Target, 6-carboxy-5,6,7,8-tetrahydropterin synthase from Hyphomicrobiales: MTLEFEVYREFCFEAAHALCDPEHPTGGIYRNLHGHSFRVRVTLRGPRVEGEDWVMDLGKLGRRLALLRETLDHSFLNELDGLGKPTLENLCVFIWRDLEADLPAIFEVGVFRDTCNEGCVLRKR

Starting antibody Fv, with VH and VL each numbered sequentially: VH: QVQLVQSGAEVKKPGSSVKVSCKASGYTSPHHGTSWVRQAPGQGLEYLGYIAEFNGDTNYNEKFKGRVTITADKSTSTAYMELSSLRSEDTAVYYCARPTHGDPPYRGQMVWGQGTMVTVSS VL: DVVMTQSPLSLPVTLGQPASISCRSSQSLLVLNLVNLLNWFQQRPGQSPRRLIYKASKRASGVPDRFSGSGSGTDFTLKISRVEAEDVGVYYCMQTLQQPKTFGQGTKLEIK

Here is the predicted structure of the unmutated complex.
């Protein structure tokens, strides 16, 4: 029997966004500006690596996620290229694409707005 | 290394149209948008518009309303800017630009094409 | 449109001395007290522009630390602590909060 483990780290960030039509010539929905706190969970899945007894060093994972947090925190999500509309689904995809080259064991990305009791999870199948 | 390569210089007559291409290479993320900016000889930079290649959404500077069309072909990683009803004041270098993704060696950078000179003369 | 106004438009500087360029926007660029949507670009003679600063104060990767950006809301400053020969060119501020994105007029930096 081969044991597989799911290991994870989380981080939080604060960001603003507008729910505006990007086709509007003036960016014209400034009245719909929102600020949110987000919680991100990144999960890796796999067996323990031979000789290390872990799926991955969680300290190394944490350091990698800190770089991503610097991109997301205190940002205007509408200006974050590659995100598209600042939906939870698009945040999940953005985060996954940012991490996948460095974290090949990536299995799940969750993005949550805990103050709104909502979230989105992108999972590898 | 990320590069944007634009089509070659063009000489056009007033009233005609020009279509400039901008091909991206070296990108690992397909989600970047492309902006178009022009610069008349000896003048400053002027924004034309952009396309969000992820979903095809466009935004145009109202100054060029009805004359500029920006499109993209995701399968070839190429964006296009077409300017119609050309006038002599449209003589400029036309640039495409894309921000880089947040990888530390490239964080915060923008990649610009080499520029395409469009000369409008009779 | 948001109007971006730079001063000075021409900036002769002695090599090794500091330089300072001002940019003012007709509207606040500070979003919900979180981020200023102001960029600085450098265009060396005969070259495409290059981003130096984003979010008003963050240096893009590869930009020397002698470049710094400051300011918030409507007033922003680009500083070069010690001007080098390679810094000759035109500097532009740009706002990205409202469409269309708009540039300042440019500041031509020259070594005197």
């Amino acid at each position: 029997m081969t044991l597989e483990f799911e290991v994870y780290r989380e981080f939080c960030f604060e960001a603003a966004h507008a729910l505006c039509d990007p086709e509007h010539p003036t960016g014209g929905i400034y009245r719909n500006l929102h600020g949110h706190s987000f919680r991100v969970r990144v999960t890796l899945r796999g067996p323990r690596v031979e000789g290390e007894d872990w799926v991955m060093d969680l300290g190394k994972l944490g350091r990698r996620l800190a770089l991503l947090r610097e991109t997301l925190d205190h940002s205007f999500l509408n200006e974050l290229d590659g995100l598209g509309k600042p939906t939870l689904e698009n945040l999940c995809v953005f985060i996954w694409r940012d991490l996948e080259a460095d974290l090949p064991a990536i299995f799940e990305v969750g993005v949550f707005r805990d103050t709104c009791n909502e979230g989105c999870v992108l999972r590898k199948r | 290394q990320v590069q944007l390569v634009q089509s070659g210089a063009e000489v056009k007559k007033p009233g005609s149209s020009v279509k400039v291409s901008c091909k991206a290479s070296g990108y690992t993320s397909p989600h970047h948008g492309t902006s178009w900016v022009r610069q008349a000889p000896g003048q400053g930079l002027e924004y034309l518009g952009y396309i969000a290649e992820f979903n095809g959404d466009t935004n145009y500077n109202e100054k060029f309303k009805g004359r500029v069309t920006i499109t993209a072909d995701k399968s070839t990683s190429t964006a296009y800017m077409e300017l119609s009803s050309l006038r002599s004041e449209d003589t400029a270098v036309y640039y495409c630009a894309r921000p880089t993704h947040g990888d530390p060696p490239y964080r915060g950078q923008m990649v610009w094409g080499q520029g395409t000179m469009v000369t409008v003369s009779s | 449109d948001v109007v971006m106004t730079q001063s000075p438009l021409s900036l002769p500087v002695t090599l090794g001395q500091p330089a300072s360029i001002s940019c003012r926007s007709s509207q606040s660029l500070l979003v919900l007290n979180l981020v200023n949507l102001l960029n600085w670009f450098q265009q060396r003679p005969g070259q495409s522009p290059r981003r130096l600063i984003y979010k008003a104060s963050k240096r893009a990767s590869g930009v020397p630390d002698r470049f710094s950006g400051s300011g918030s809301g409507t007033d922003f400053t680009l500083k070069i602590s010690r001007v080098e020969a390679e810094d000759v060119g035109v500097y532009y501020c740009m706002q990205t909060l409202q469409q269309p994105k708009t540039f300042g007029q440019g500041t031509k930096l020259e070594i005197k």

All structures and outcomes here come from computational prediction and assessment of the interface, rather than from measurement.

The first variant combined VH H101N + VL V31F. VH His101 had rested on target Phe94, and VL Val31 on target Leu33 and Phe76. The modelled interface deteriorated sharply, and the starting design remained the template. No reliable pose emerged, so contacts cannot explain the loss, though phenylalanine may have been too bulky for the valine's site.

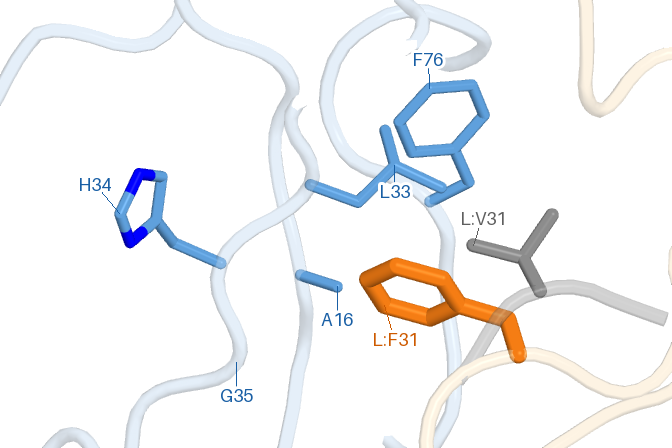
VL V31F near target Leu33, His34 and Phe76, with the old side chain gray, the new one orange and target residues blue. Dashes in these pictures mark polar contacts in a single prediction; the discussion ignores those that don't recur across predictions.

VL L32I + N39D changed a leucine lying against target Leu33 and His34 and an asparagine with no consistent target contact. Predicted binding weakened, and the pair was dropped. The complex could not be placed with confidence, leaving both the altered branching and the added charge as possible causes.

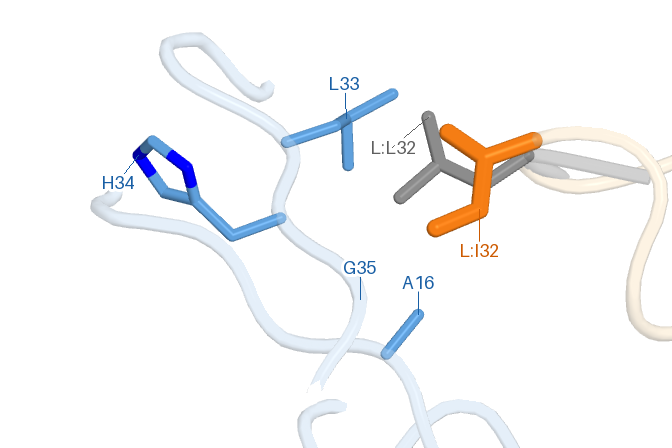
VL L32I beside target Leu33 and His34.

In VH H31N + G102A, the histidine had contacted target Gly82, while the glycine only grazed target Thr71. The modelled interface was about as good, so the template stood. VH Asn31 lay against target Phe94 and hydrogen-bonded to its backbone, and VH Ala102 met target Thr71, apparently an even trade.

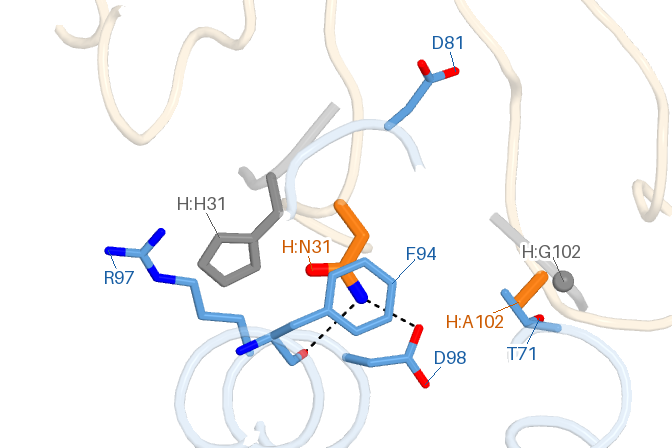
VH H31N + G102A near target Thr71 and Phe94, with the old binder overlaid on the new pose.

VH H32A + P104W replaced a histidine that brushed target Asp81 and Gly82 and a proline seated on target Leu67. Predicted binding hardly changed, and neither edit was kept. VH Trp104 still contacted target Leu67, VH Ala32 skimmed target Gly82, and VH His31 reached target Phe94. The larger ring found no additional partner, which may explain why it offered little.

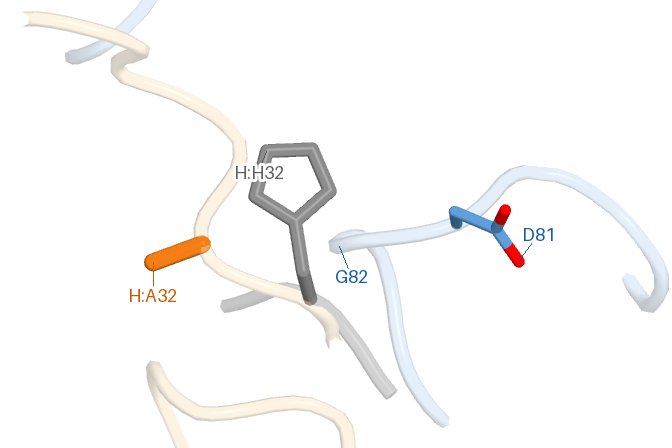
VH H32A beside target Asp81 and Gly82.

VH P99L + VL K55Y altered residues that touched target Asp81 and Ser75, respectively. The modelled interface held level, leaving the template unchanged. Both contacts survived in a shifted pose, where VL Tyr55 hydrogen-bonded to the target backbone at Phe76, and VL Lys58 at Glu70 and Asp73. These additions do not explain the flat result.

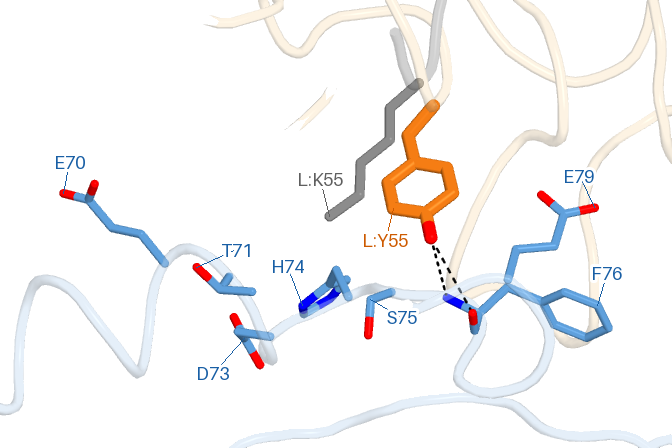
VL K55Y among target Asp73, Ser75 and Phe76.

VL L32M changed only the CDR-L1 leucine resting on target Leu33 and His34. This variant was predicted to bind about as tightly and was set aside. Methionine retained both partners and extended to target Ala16 and Gly35, but the cost of ordering a flexible side chain may have offset its reach.

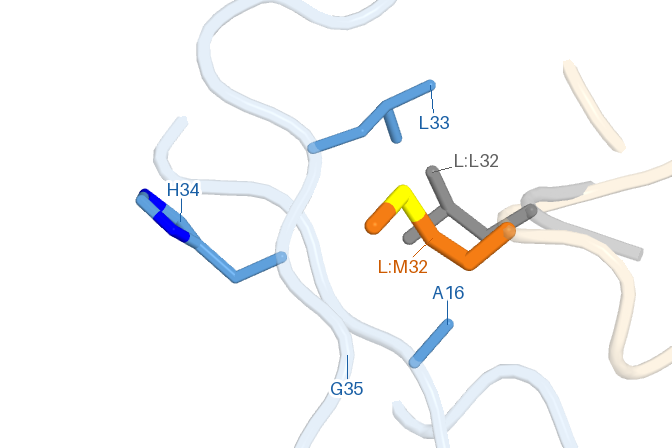
VL L32M with target Ala16, Leu33, His34 and Gly35.

VH H101D + VL L34H replaced the histidine on target Phe94 and a leucine nestled against target Ala15, Ala16 and His74. With little difference in predicted binding, the template stayed. The pose moved: VH Asp101 had no stable partner, VL His34 kept only target His74, and VL Leu32 and Val35 lost contacts. New packing by VH Pro30 and His31 along the target helix bearing Phe94, Arg97 and Asp98 may have compensated.

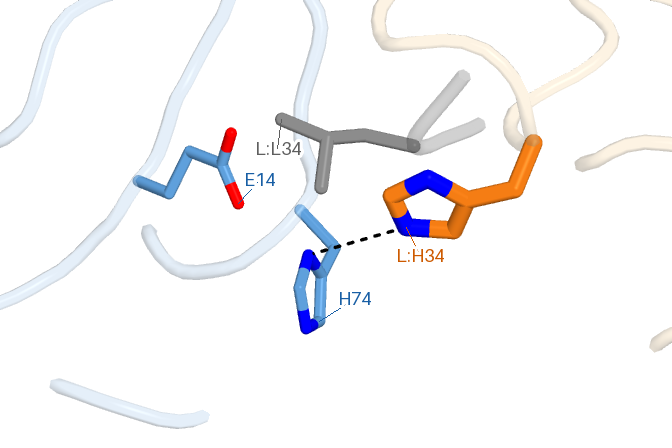
VL L34H near target Glu14 and His74, with the old binder superimposed on the new pose.

VL K101R exchanged a CDR-L3 lysine that had no lasting contact with the target. The modelled interface improved, and this variant became the template. VL Arg101 formed a salt bridge with target Asp81 and a hydrogen bond to the backbone of target Glu79, while VL Lys55 gained one to the backbone of target His74. Since the charge was unchanged, arginine's longer reach and multiple donors probably suited this acidic loop.

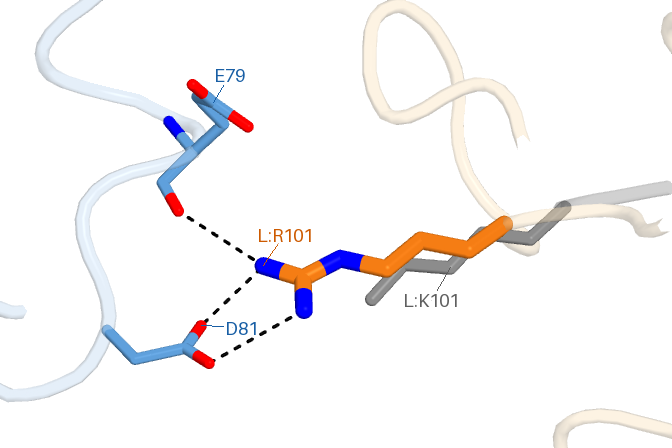
VL K101R with target Glu79 and Asp81.

VL T96Y removed a threonine that both touched and hydrogen-bonded to target Glu79. The variant was predicted to bind more weakly, so threonine stayed. Tyrosine scarcely reached the glutamate. VL Gln99 gained a hydrogen bond to that target residue, and VL Arg101 traded its bond to the same residue's backbone for a salt bridge. The ring likely disrupted a compact polar arrangement that these substitutes could not match.

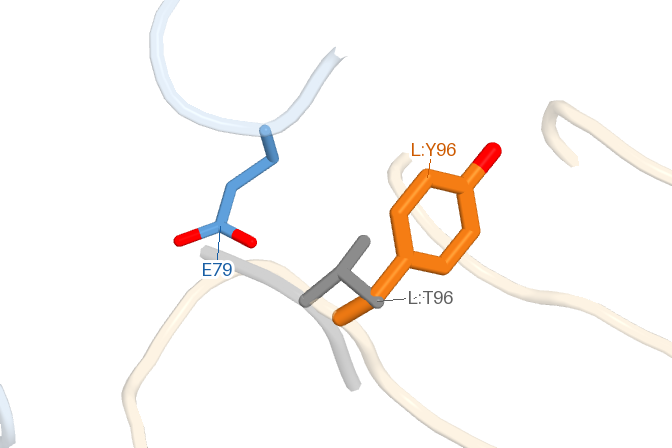
VL T96Y beside target Glu79.

Before VH H31T + F54Y, the template's histidine lay across target Phe94, Arg97 and Asp98, and its phenylalanine against target Gly82, Leu83 and Val93. Predicted affinity was much the same, and the edits were not retained. Both new residues contacted target Arg97, and VH Tyr54 kept target Val93. The contacts given up may have been dispensable or balanced by the new one.

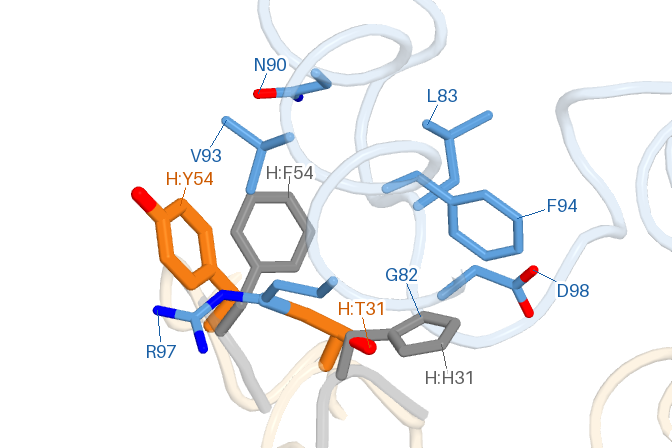
VH H31T + F54Y near target Gly82, Val93, Phe94 and Arg97.

VH P30G + H101Y changed a proline touching target Arg97 and a histidine that now sat on target Thr71. Tighter binding was predicted, and both edits entered the template. VH Gly30 made a main-chain hydrogen bond with the backbone of target Arg97. VH Tyr101 spanned target Thr71, Leu80 and Phe94 and bonded to the backbone of target Asp81, while VH Asp57 met target Gly84. Added backbone freedom and a larger, hydroxyl-tipped ring could each have helped, but neither was tested alone.

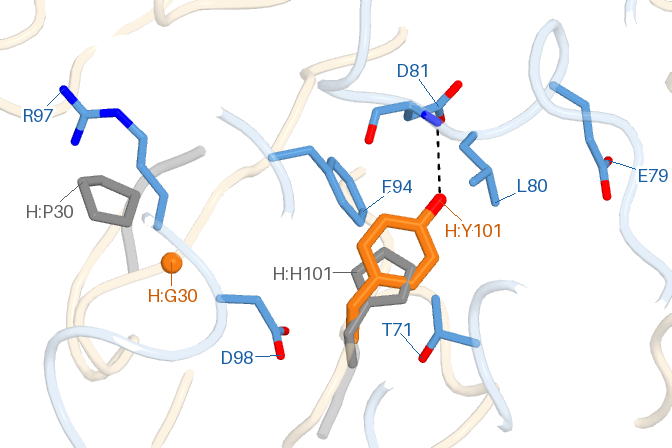
VH P30G + H101Y with target Thr71, Leu80, Asp81, Phe94 and Arg97.

VH S29R lengthened a CDR-H1 residue in marginal contact with target Arg97 and Asp98. The modelled interface neither improved nor deteriorated appreciably, and serine was kept. Arginine lay against target Asp98 and formed a salt bridge with it, and VH Gly30 added a hydrogen bond to target Arg97. The ion pair may only have repaid the cost of shedding water.

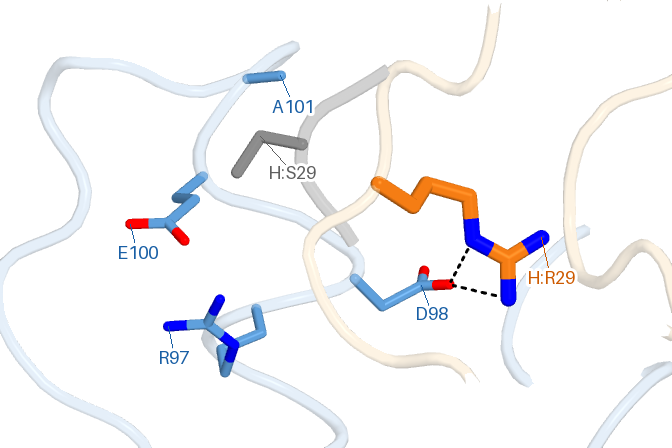
VH S29R near target Arg97 and Asp98.

VH G102I put a branched side chain where glycine had lightly touched target Arg64, Thr71 and Asp98. The modelled interface deteriorated, and the edit was discarded. Isoleucine settled against target Asp98 alone. Because alanine had been tolerated in an earlier pair, the likely limit was room or loop geometry.

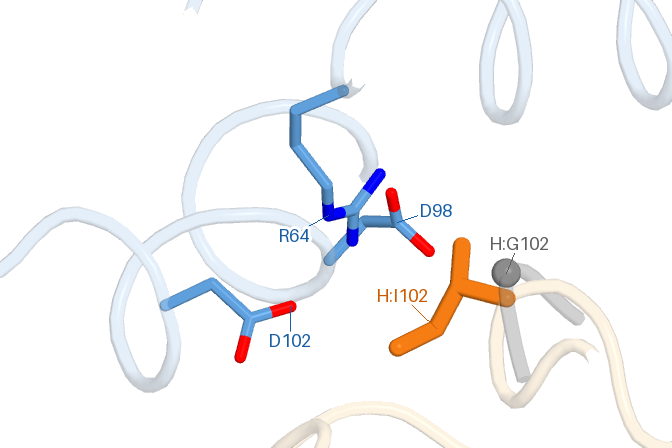
VH G102I among target Arg64, Asp98 and Asp102.

VL K55Y was then tried alone, replacing a lysine that contacted target Ser75 and hydrogen-bonded to the backbone of target Asp73. Binding was predicted to be weaker, so lysine remained. Tyrosine kept the serine contact but bonded to target Glu79 instead. Losing a backbone bond and a positive charge near acidic residues probably hurt, a cost that the pose shift or accompanying edit may have masked earlier.

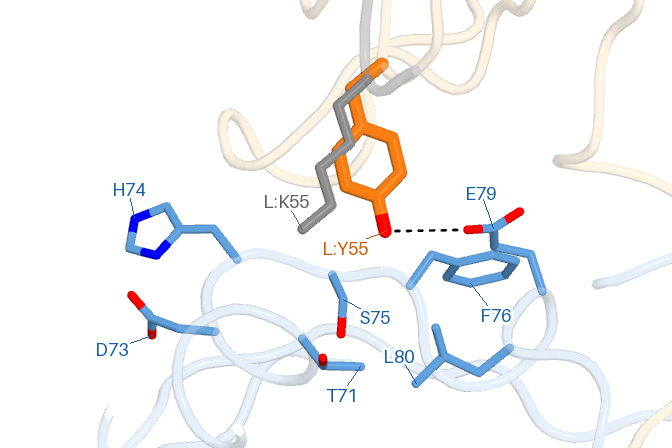
VL K55Y with target Asp73, Ser75 and Glu79.

VH A52T + F54W enlarged two CDR-H2 residues, the alanine against target Gly82 and the phenylalanine now against target Val93 and Arg97. The pair improved the modelled interface and was carried forward. VH Thr52 touched target Gly82 and Gly84, and VH Trp54 covered target Asn90, Val93 and Arg97. They also hydrogen-bonded to the target backbone at Asp81 and Gly82, respectively. Together, donors that the old side chains lacked plausibly outweighed contacts lost by VH Asp57 and Pro99.

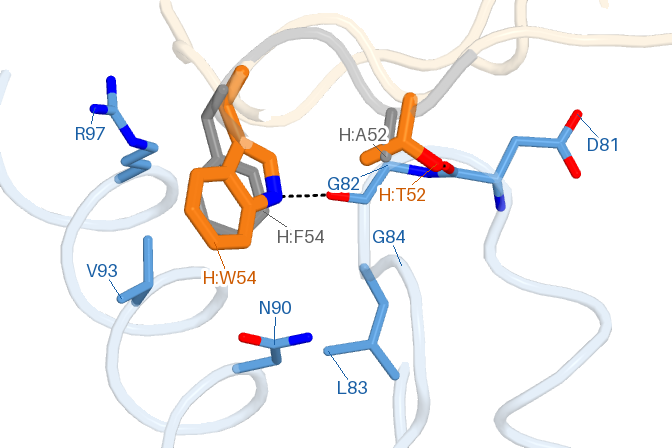
VH A52T + F54W with target Asp81, Gly82, Asn90 and Arg97.

VH H31N + P105K replaced a histidine that touched target Phe94, Arg97 and Asp98, hydrogen-bonding to the aspartate, and a proline without a regular partner. The variant was predicted to bind more tightly and became the template. VH Asn31 again contacted target Phe94 and bonded to its backbone, while VH Lys105 found no steady partner. VH Pro99 regained target Asp81, but VH Tyr50 and Thr52 lost their contacts with it, and VH Trp54 lost target Val93. The contacts leave the gain unexplained, especially as VH H31N had been part of a neutral pair before.

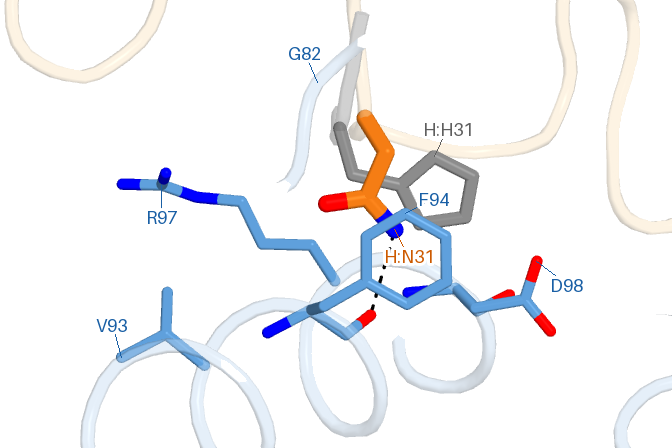
VH H31N near target Phe94, Arg97 and Asp98.

VL N33D + L37V changed an asparagine with no persistent target contact and a leucine lying on target Phe76 and Glu79. Predicted binding was essentially unchanged, and the template was retained. VL Asp33 stayed unengaged and VL Val37 kept both partners, while VL Val35 took over from VL Leu97 against target Phe76. A smaller aliphatic residue apparently sufficed.

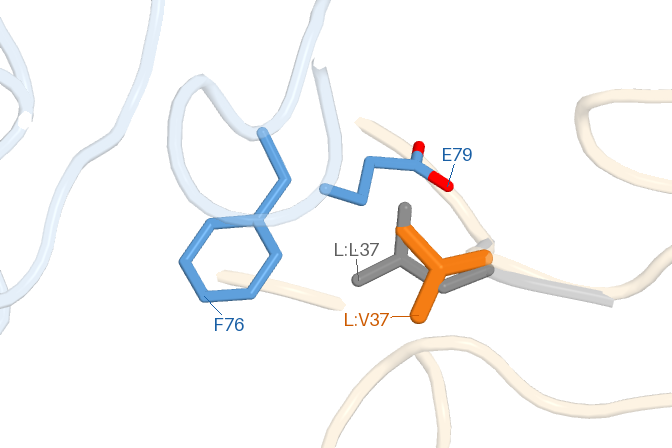
VL L37V beside target Phe76 and Glu79.

The best design carried VH P30G + H31N + A52T + F54W + H101Y + P105K and VL K101R. Its interface was modelled with confidence, and it was predicted to bind far more tightly than the start.

Final sequence: VH: QVQLVQSGAEVKKPGSSVKVSCKASGYTSGNHGTSWVRQAPGQGLEYLGYITEWNGDTNYNEKFKGRVTITADKSTSTAYMELSSLRSEDTAVYYCARPTYGDPKYRGQMVWGQGTMVTVSS VL: DVVMTQSPLSLPVTLGQPASISCRSSQSLLVLNLVNLLNWFQQRPGQSPRRLIYKASKRASGVPDRFSGSGSGTDFTLKISRVEAEDVGVYYCMQTLQQPRTFGQGTKLEIK

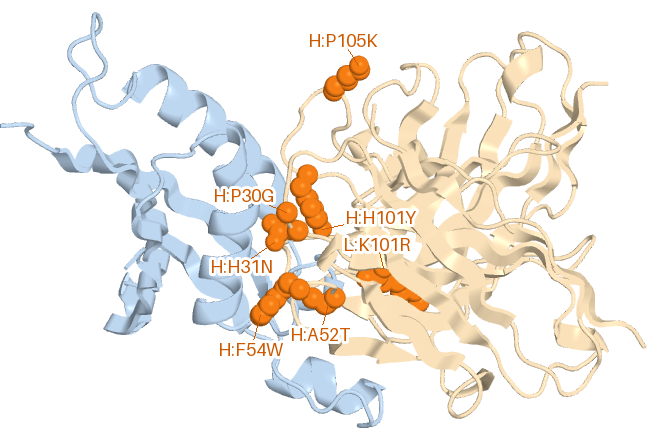
The whole final complex, with the target pale blue, the binder pale orange and side chains differing from the start as orange spheres.

Overall, the predictions favored a binder that combined packing with hydrogen bonds to the target's backbone. The target loop from Glu79 to Gly84 was best served by arginine at VL 101, threonine at VL 96 and VH 52, and aromatic donors, VH Tyr101 and Trp54, which also reached the target helix from Asn90 to Asp98. VH Gly30 and Asn31 bonded to that helix's backbone. The VH edits arrived in pairs, so their individual shares remain uncertain.

Elsewhere, the favored interface kept aliphatic side chains at VL 31, 32, 34, 35, 37 and 97 around target Tyr30, Leu33, His74 and Phe76, with VH Pro104 on target Leu67. It placed positive residues, VL Lys55 and VH Arg107, by target Asp73 and Glu70. The predictions argued against tyrosine at VL 96 or VL 55 and a bulky branched residue at VH 102, as well as the pairs VH H101N + VL V31F and VL L32I + N39D. Simply adding contacts through long, flexible side chains at VL 32 or VH 29 brought no predicted gain.